# Swapping side chains on a minibinder for MJ0905

The target is MJ0905, an uncharacterized protein from Methanocaldococcus jannaschii.

Target sequence: MSLAFIDPMIIRSLNKSKLRKKILYLLYKMYPHGIYLSEISRRVRSDPSNVLGCLKGMNGRYNGHFSLIELGLVECVERGGVKIYKLTDYGKKIVEVLKDQDSDFIESLRW

Starting minibinder, 88 residues: MDFLERLWRAMRRAYRRSDPRRARRYLRRLQRVRGDPRAVEAIVEEMARDGEMAGLAEVYRELRREGGLTPARAVNVLVRQYRSLAAQ

The two are predicted to dock like this:
């Protein structure tokens, strides 16, 4: 499968961040439902501040790379005053391509 | 045909048909106002009426409609895809 169809900034950001990949594949598993920051944090076993950085960042960046929301892969939806995070339709399509090339990583995840 | 493949082919066609100077001018305008959805949509409508830019407008609209992206995020993806092709 060629990655030529995928925005190279997505590839760069994910290759530098196992945490971004864990979040992305968790949200793919939950699609079309969103999940809360605290639940994401618990499942990927990372502090909420790091998870929020990967999701939203400061001005769309975290640790030198684009956040998942800035890339267009994830959206934040507010329901009853609570924020949930879910894949966009674009994000779902991207993950469907990427997961075929990441089967070993995905199999290593314990959730 | 898969959405990402359709989008990529549409983007390549749009890039080849666009005048580089005008395309870059439109993309800079879009980036400048990407936080204002009304302004973004107005510029995209202008592009849609410009024969050489209409393909870029269609890629934006596919990202909005089938990609489910906000105007700001659709502009981001459009600009990055254009710059990726221009760098080849």
């Amino acid at each position: 499968m060629s990655l030529a169809f995928i925005d190279p900034m997505i590839i760069r950001s994910l290759n530098k961040s196992k945490l971004r990949k864990k979040i992305l594949y968790l949200l793919y598993k939950m699609y079309p439902h969103g999940i809360y920051l605290s639940e994401i944090s618990r499942r990927v076993r990372s502090d909420p501040s790091n998870v929020l950085g990967c999701l939203k960042g400061m001005n769309g960046r975290y640790n030198g790379h684009f956040s998942l929301i800035e890339l267009g892969l994830v959206e934040c939806v507010e329901r009853g005053g609570v924020k949930i995070y879910k894949l966009t339709d674009y994000g779902k399509k991207i993950v469907e391509v990427l997961k075929d090339q990441d089967s070993d990583f995905i199999e290593s995840l314990r959730w | 045909m898969d959405f990402l493949e359709r989008l990529w082919r549409a983007m390549r066609r749009a890039y080849r048909r666009s005048d580089p100077r005008r395309a870059r001018r439109y993309l800079r305008r879009l980036q400048r106002v990407r936080g204002d959805p009304r302004a973004v949509e107005a510029i995209v409508e202008e592009m849609a009426r410009d024969g050489e830019m209409a393909g870029l407008a269609e890629v934006y609209r596919e990202l909005r409609r089938e990609g489910g992206l906000t105007p700001a995020r659709a502009v981001n993806v459009l600009v990055r895809q254009y710059r990726s092709l221009a760098a080849q």

The site brings together the target's N-terminal segment, including F5, D7, P8 and M9, a stretch from F66 to C76, and a helix carrying Y90, K93 and I94. It mixes hydrophobic surface with acidic side chains.

In the starting binder, helix 1 lays F3 and L4 against that target helix, and E5 and W8 against target F5. Binder L63, G67, L69 and V77 gather around target Y90. From helix 5, binder R73 and R80 form salt bridges with target E70 and D7, respectively.

All structures and effects here are computed rather than measured, with each outcome drawn from a comparison of predicted interfaces. Every round applies two swaps to the best design so far, called the reference.

## Round 1: W8Y and V77R

This pair is predicted to be deleterious. The smaller ring at binder position 8 keeps target F5 but loses A4. Binder R77 still touches target Y90 and takes up a salt bridge with D7 and a hydrogen bond to the L71 backbone, while binder R80 loses those same bonds. The two arginines may be competing for partners. The starting design remains the reference.

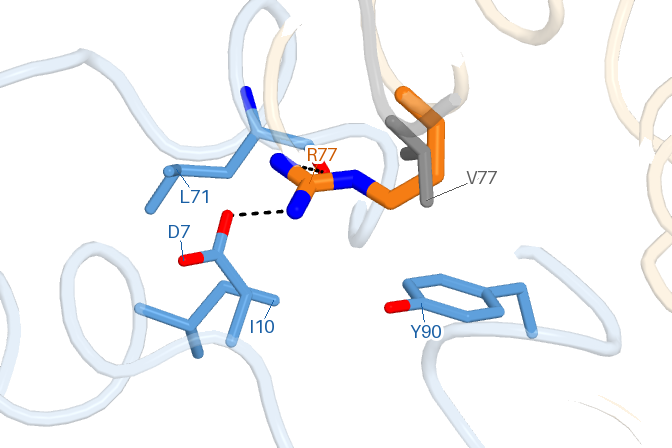
V77R beside target D7, I10, L71 and Y90, with the old side chain in gray, the new one in orange and target residues in blue. These views use one predicted model apiece and draw its polar contacts as dashes; the text goes by what most predictions agree on, which may be fewer bonds.

## Round 2: W8F and R73Y

Predicted binding is essentially unchanged, and the reference stays. Binder F8 covers target A4 and F5 as tryptophan did. Binder Y73 keeps target I69 and reaches E75, while the links from binder positions 34, 73 and 76 to target E70 disappear. That polar network may be dispensable, or new contacts may offset its loss.

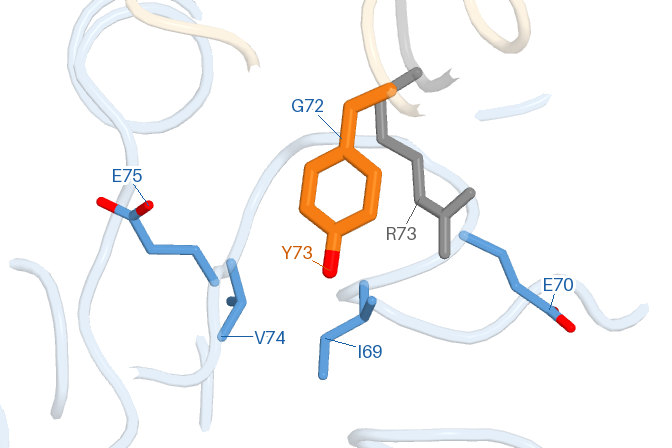
R73Y with target I69, E70, G72, V74 and E75.

## Round 3: L69K and Q81F

The calculation disfavors these swaps. Binder L69 originally nestles against target G72, T88 and Y90. Lysine instead pairs with target E70 in a different binding orientation, where binder F81 only grazes the surface. Losing a hydrophobic contact with target Y90 is a plausible cause, though either swap could drive the move.

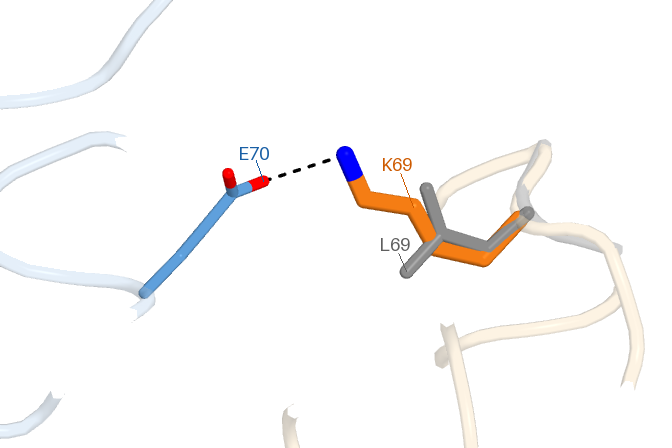
L69K with target E70, the old binder superimposed on the new pose.

## Round 4: E5I and R73Y

The predicted effect is slightly negative. Binder I5 rests on target F5, as the glutamate did, and binder Y73 again keeps target I69 while giving up E70. Since R73Y also appears in the neutral round 2, the small difference may come from the accompanying swaps, but the contacts offer no clear reason.

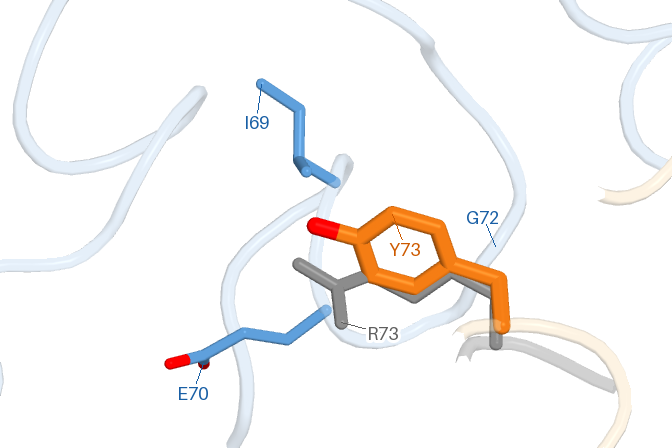
R73Y with target I69, E70 and G72.

## Round 5: R73D and R80A

Predicted binding is reduced. Both arginine salt bridges vanish, and alanine cannot match binder R80's reach to target M9 and L71. The binder settles differently, with its D73 near target I11, N15 and Q101. Removing bulk while placing an acid near an acidic surface probably undermines the original arrangement.

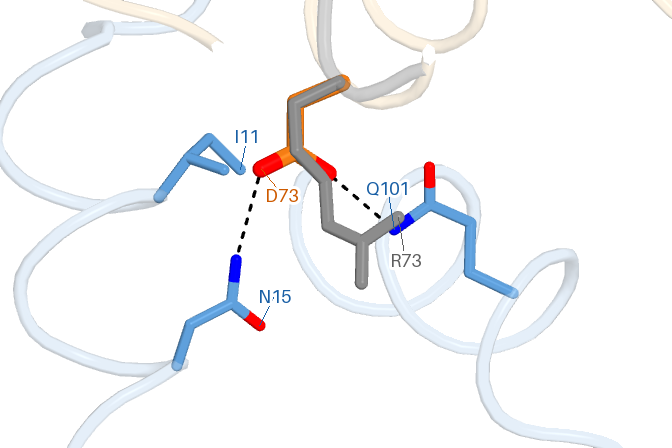
R73D with target I11, N15 and Q101, the old binder superimposed on the new pose.

## Round 6: E5V and W8I

This combination is predicted to be strongly deleterious. Binder V5 touches target M1 instead of F5, and binder I8 keeps target F5 but loses A4. Binder L4 also slips off target Y90, and both salt bridges to target E70 break. Two short, branched side chains may cover the N-terminal segment too poorly to hold helix 1 in place.

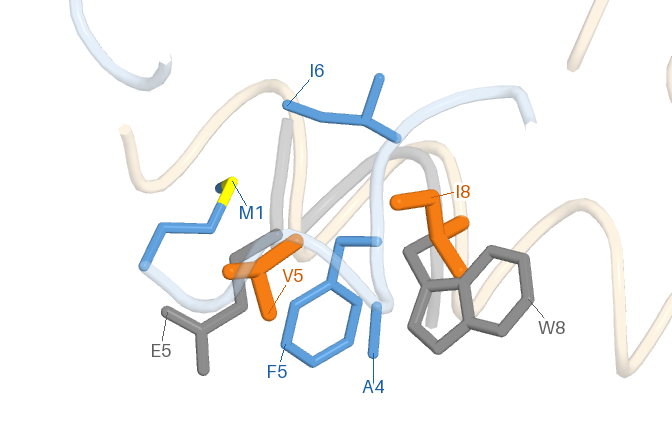
W8I and E5V with target M1, A4, F5 and I6.

## Round 7: R73L and S84A

These swaps are predicted to be beneficial, and both enter the reference. Binder L73 keeps a nonpolar contact with target I69 but drops the salt bridge to E70, while binder A84 loses serine's steady contact with target P8. Lost contacts alone do not explain a gain. Leucine may be easier to bury than arginine, and alanine generally suits a helix better than serine, but neither swap is tested alone.

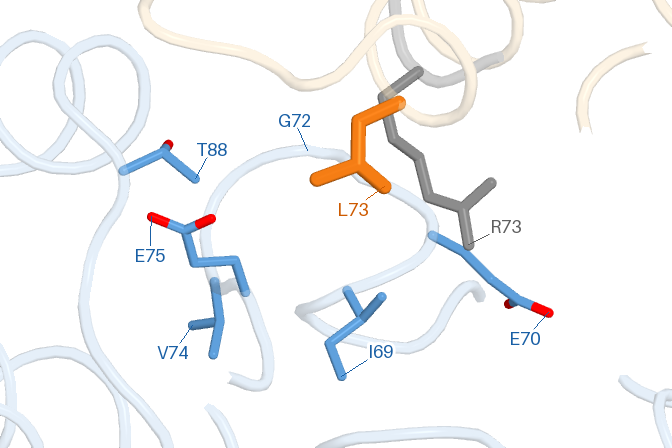
R73L with target I69, E70, G72, V74, E75 and T88.

## Round 8: D2N and L73S

The pair is predicted to be neutral and is not kept. Binder position 2 goes from no steady contact to brushing target M1, and binder S73 retains only a faint touch on target I69. This suggests that leucine's packing there is not essential.

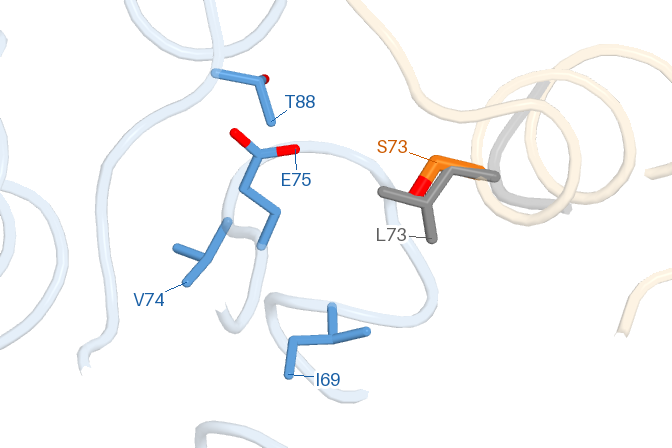
L73S with target I69, V74, E75 and T88.

## Round 9: G67L and N76P

Predicted binding is sharply reduced, and the binder can no longer be placed reliably. In the reference, binder G67 hydrogen bonds backbone to backbone with target D89 and Y90, an approach that probably leaves little room for a side chain. Binder N76 only skims target E70, but proline could disrupt helix 5, so both swaps are suspects.

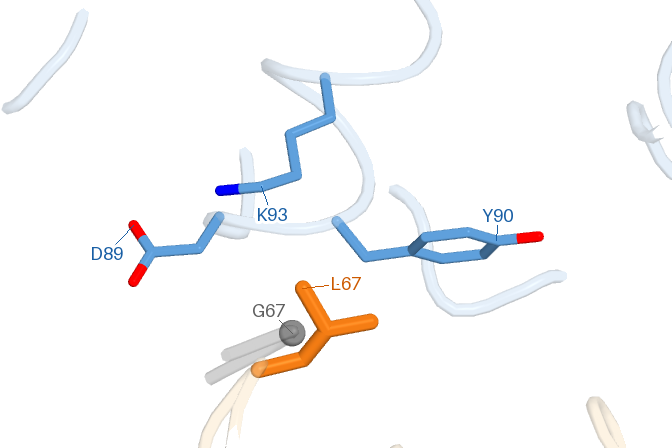
G67L with target D89, Y90 and K93.

## Round 10: W8M and G67K

The calculation strongly disfavors this pair and finds no dependable binding arrangement. Methionine lacks the ring with which binder W8 meets target F5 and hydrogen bonds to the A4 backbone. Lysine, meanwhile, adds bulk where binder G67 lies against the target backbone.

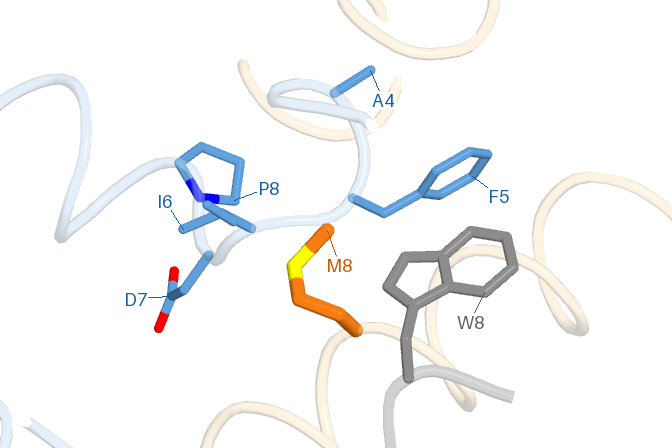
W8M with target A4, F5, I6, D7 and P8.

## Round 11: G67L and Q81R

The predicted effect is strongly negative, again with an uncertain placement. Binder Q81 has only marginal contact with target D7 and Y90 in the reference, so crowding at binder position 67 seems the likelier cause.

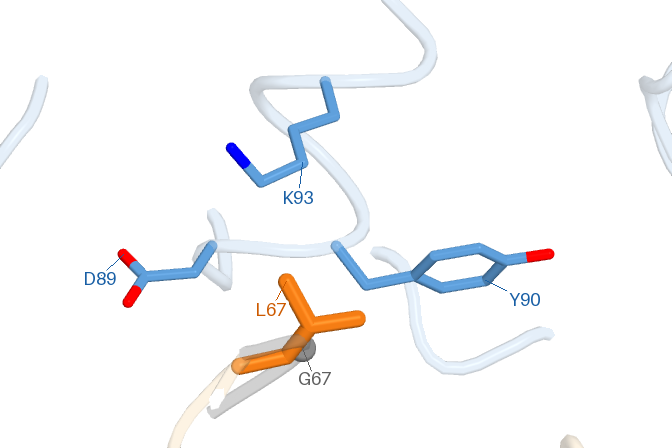
G67L with target D89, Y90 and K93.

## Round 12: T70R and R80I

Predicted binding is slightly improved, and both swaps are carried forward. Binder T70 hardly reaches target E75, whereas arginine forms a salt bridge with it and a hydrogen bond to the target C76 backbone. Binder I80 gives up a hydrogen bond to the target E70 backbone but keeps M9, F66 and L71, a hydrophobic group suited to isoleucine. Binder W8 also trades its bond to target A4 for contacts with D7 and P8. Either swap could supply the gain.

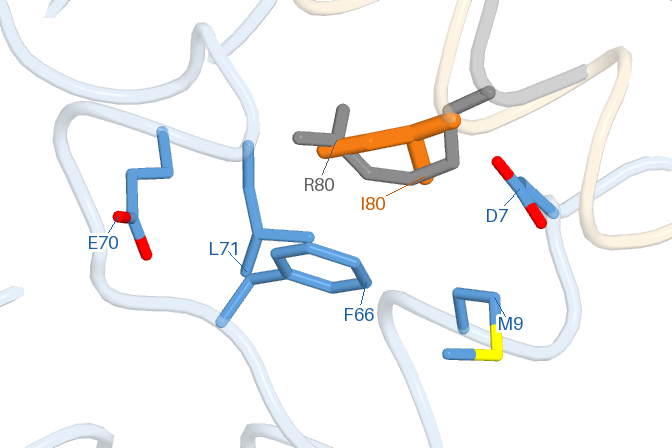
R80I with target D7, M9, F66, E70 and L71.

## Round 13: F3E and G68R

Together these are predicted to be strongly deleterious. Each makes a salt bridge, binder E3 with target K93 and binder R68 with target D89. However, target K93 loses its packing against binder F3 and L4, and the backbone bond between binder G67 and target Y90 disappears. New charge pairs apparently cannot replace that close fit.

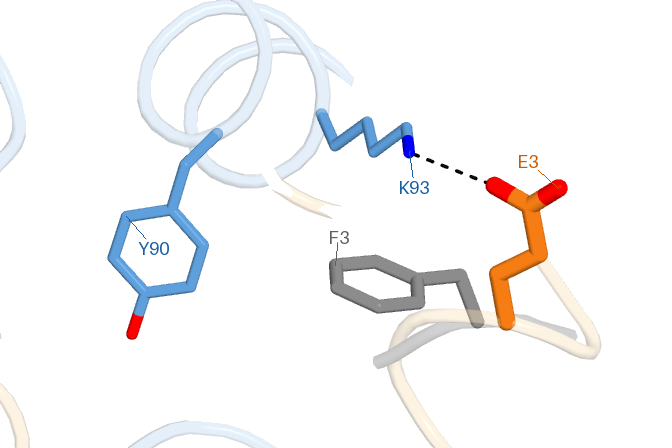
F3E with target Y90 and K93.

## Round 14: L63I and G67K

Predicted binding is greatly reduced, leaving no trustworthy model of the contacts. Both original binder residues meet target Y90, L63 through its side chain and G67 through its backbone. Even with a fairly conservative partner swap, replacing the glycine fares badly, consistent with a lack of space.

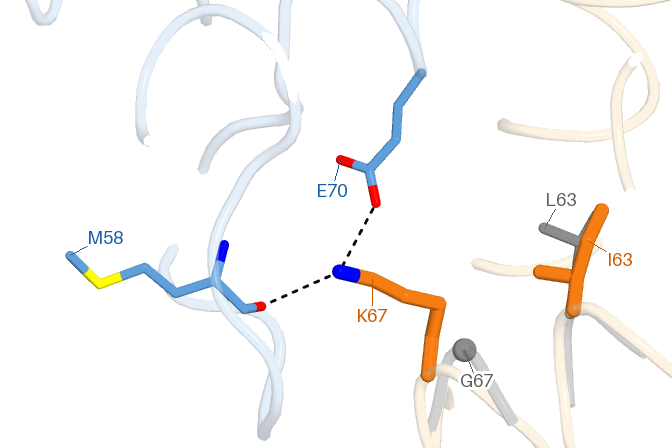
G67K and L63I with target M58 and E70, the old binder superimposed on the new pose.

## Round 15: L4R and I80W

These swaps are heavily disfavored by the calculation, and the binder's position becomes uncertain. Binder L4 normally sits among target M1, Y90, K93 and I94, where arginine would probably bury a charge near a lysine. Tryptophan may also be too large for binder I80's place against target M9, F66 and L71.

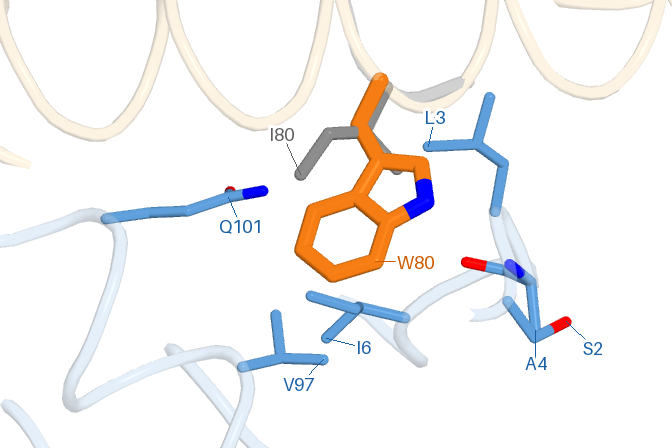
I80W with target S2, L3, A4, I6, V97 and Q101, the old binder superimposed on the new pose.

## Round 16: F3Y and L73Y

The predicted effect is large and negative. Binder Y3 still lies against target K93, and binder Y73 trades target G72 for I69 and a bond to the C76 backbone. Elsewhere, binder I80 loses target L71, and binder R83 approaches the like-charged target R61. A shift of helix 5 might be responsible, but tyrosine at 73 does little harm in rounds 2 and 4, so F3Y or the changed surroundings may matter.

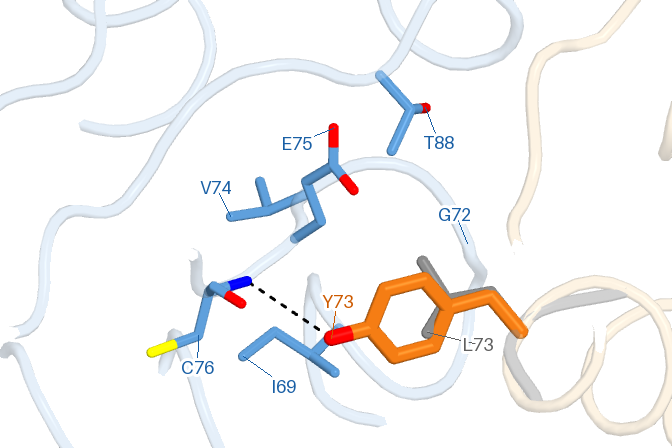
L73Y with target I69, G72, V74, E75, C76 and T88.

## Round 17: L56Y and Q81M

The calculation favors this pair, which joins the reference. Binder position 56 has no steady target contact before or after, and binder M81 touches target D7 less than glutamine did. The contacts do not explain the improvement.

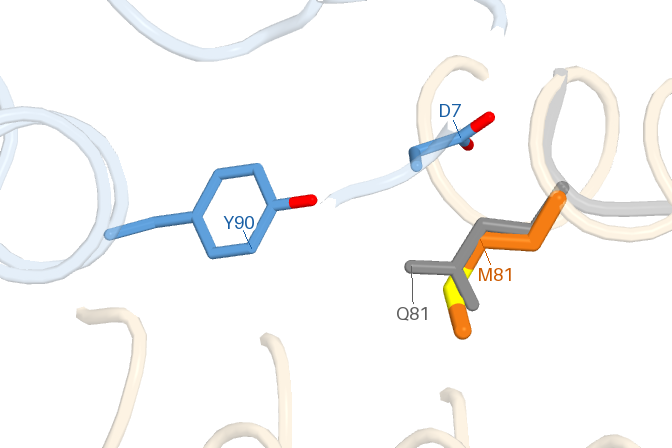
Q81M with target D7 and Y90.

## Round 18: Y56L and R70S

This pair is predicted to be deleterious. Serine loses binder R70's salt bridge to target E75 and its bond to the C76 backbone. That supports a role for the arginine, although reverting binder position 56, still without steady target contact, could also contribute.

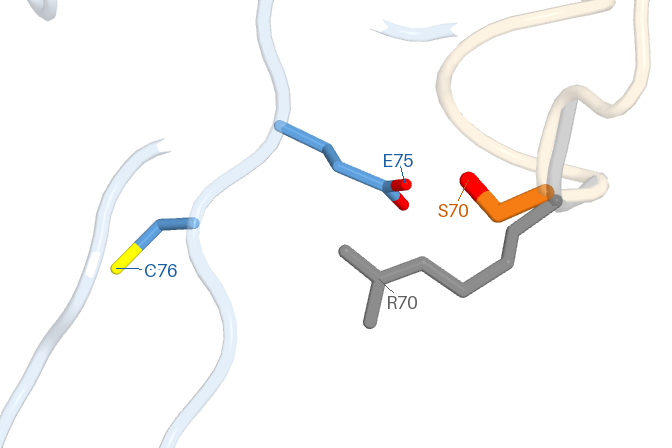
R70S with target E75 and C76.

## Round 19: L4F and G67L

Predicted binding falls steeply, and no reliable complex emerges. Both swaps add bulk where the binder meets target Y90, so they may overfill the space around binder position 4 and block the backbone bond at 67. Neither is kept.

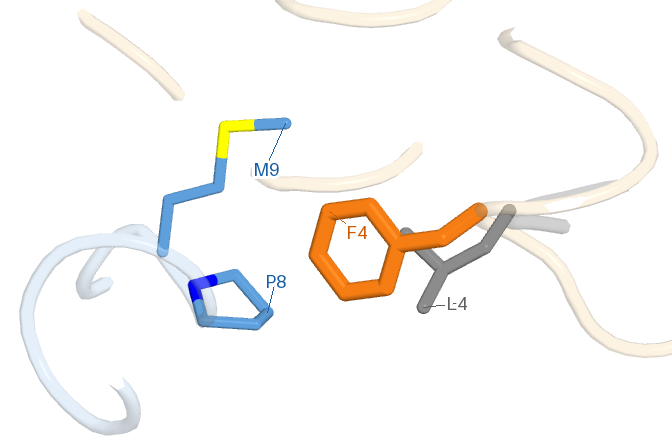
L4F with target P8 and M9, the old binder superimposed on the new pose.

## The resulting design: L56Y, T70R, R73L, R80I, Q81M and S84A

The best design is the round 17 reference, which also carries the swaps from rounds 7 and 12. Its predicted binding is greatly improved over the start, and its interface is modelled with confidence.

Final sequence: MDFLERLWRAMRRAYRRSDPRRARRYLRRLQRVRGDPRAVEAIVEEMARDGEMAGYAEVYRELRREGGLRPALAVNVLVIMYRALAAQ

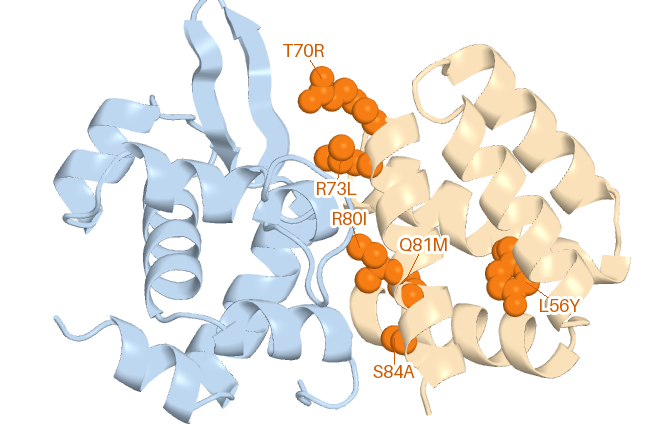
The final complex, with the target in pale blue, the binder in pale orange and side chains that differ from the start as orange spheres.

## What this target wants from a binder

The predictions favor a close fit around target Y90, made by binder L4, L63, L69 and V77 and the backbone of G67. Every design that replaces this glycine fares far worse, though always alongside a second swap. On helix 1, they favor keeping binder F3 against target K93 and a tryptophan or phenylalanine at binder position 8 against target F5.

Across the site, the favored design offers a medium-sized hydrophobic residue at binder position 80 to target M9, F66 and L71, and an arginine at binder position 70 to target E75 and C76. Binder position 73 needs no salt bridge, with leucine and serine both tolerated. Binder Y56, M81 and A84 arrive in favored pairs, but their individual roles are unresolved.

The predictions argue against a bulky side chain at binder position 67 and, less directly, against charges at 3, 4 and 69, tryptophan at 80 and proline in helix 5. They favor an added salt bridge only when the packing and backbone bond around target Y90 stay intact.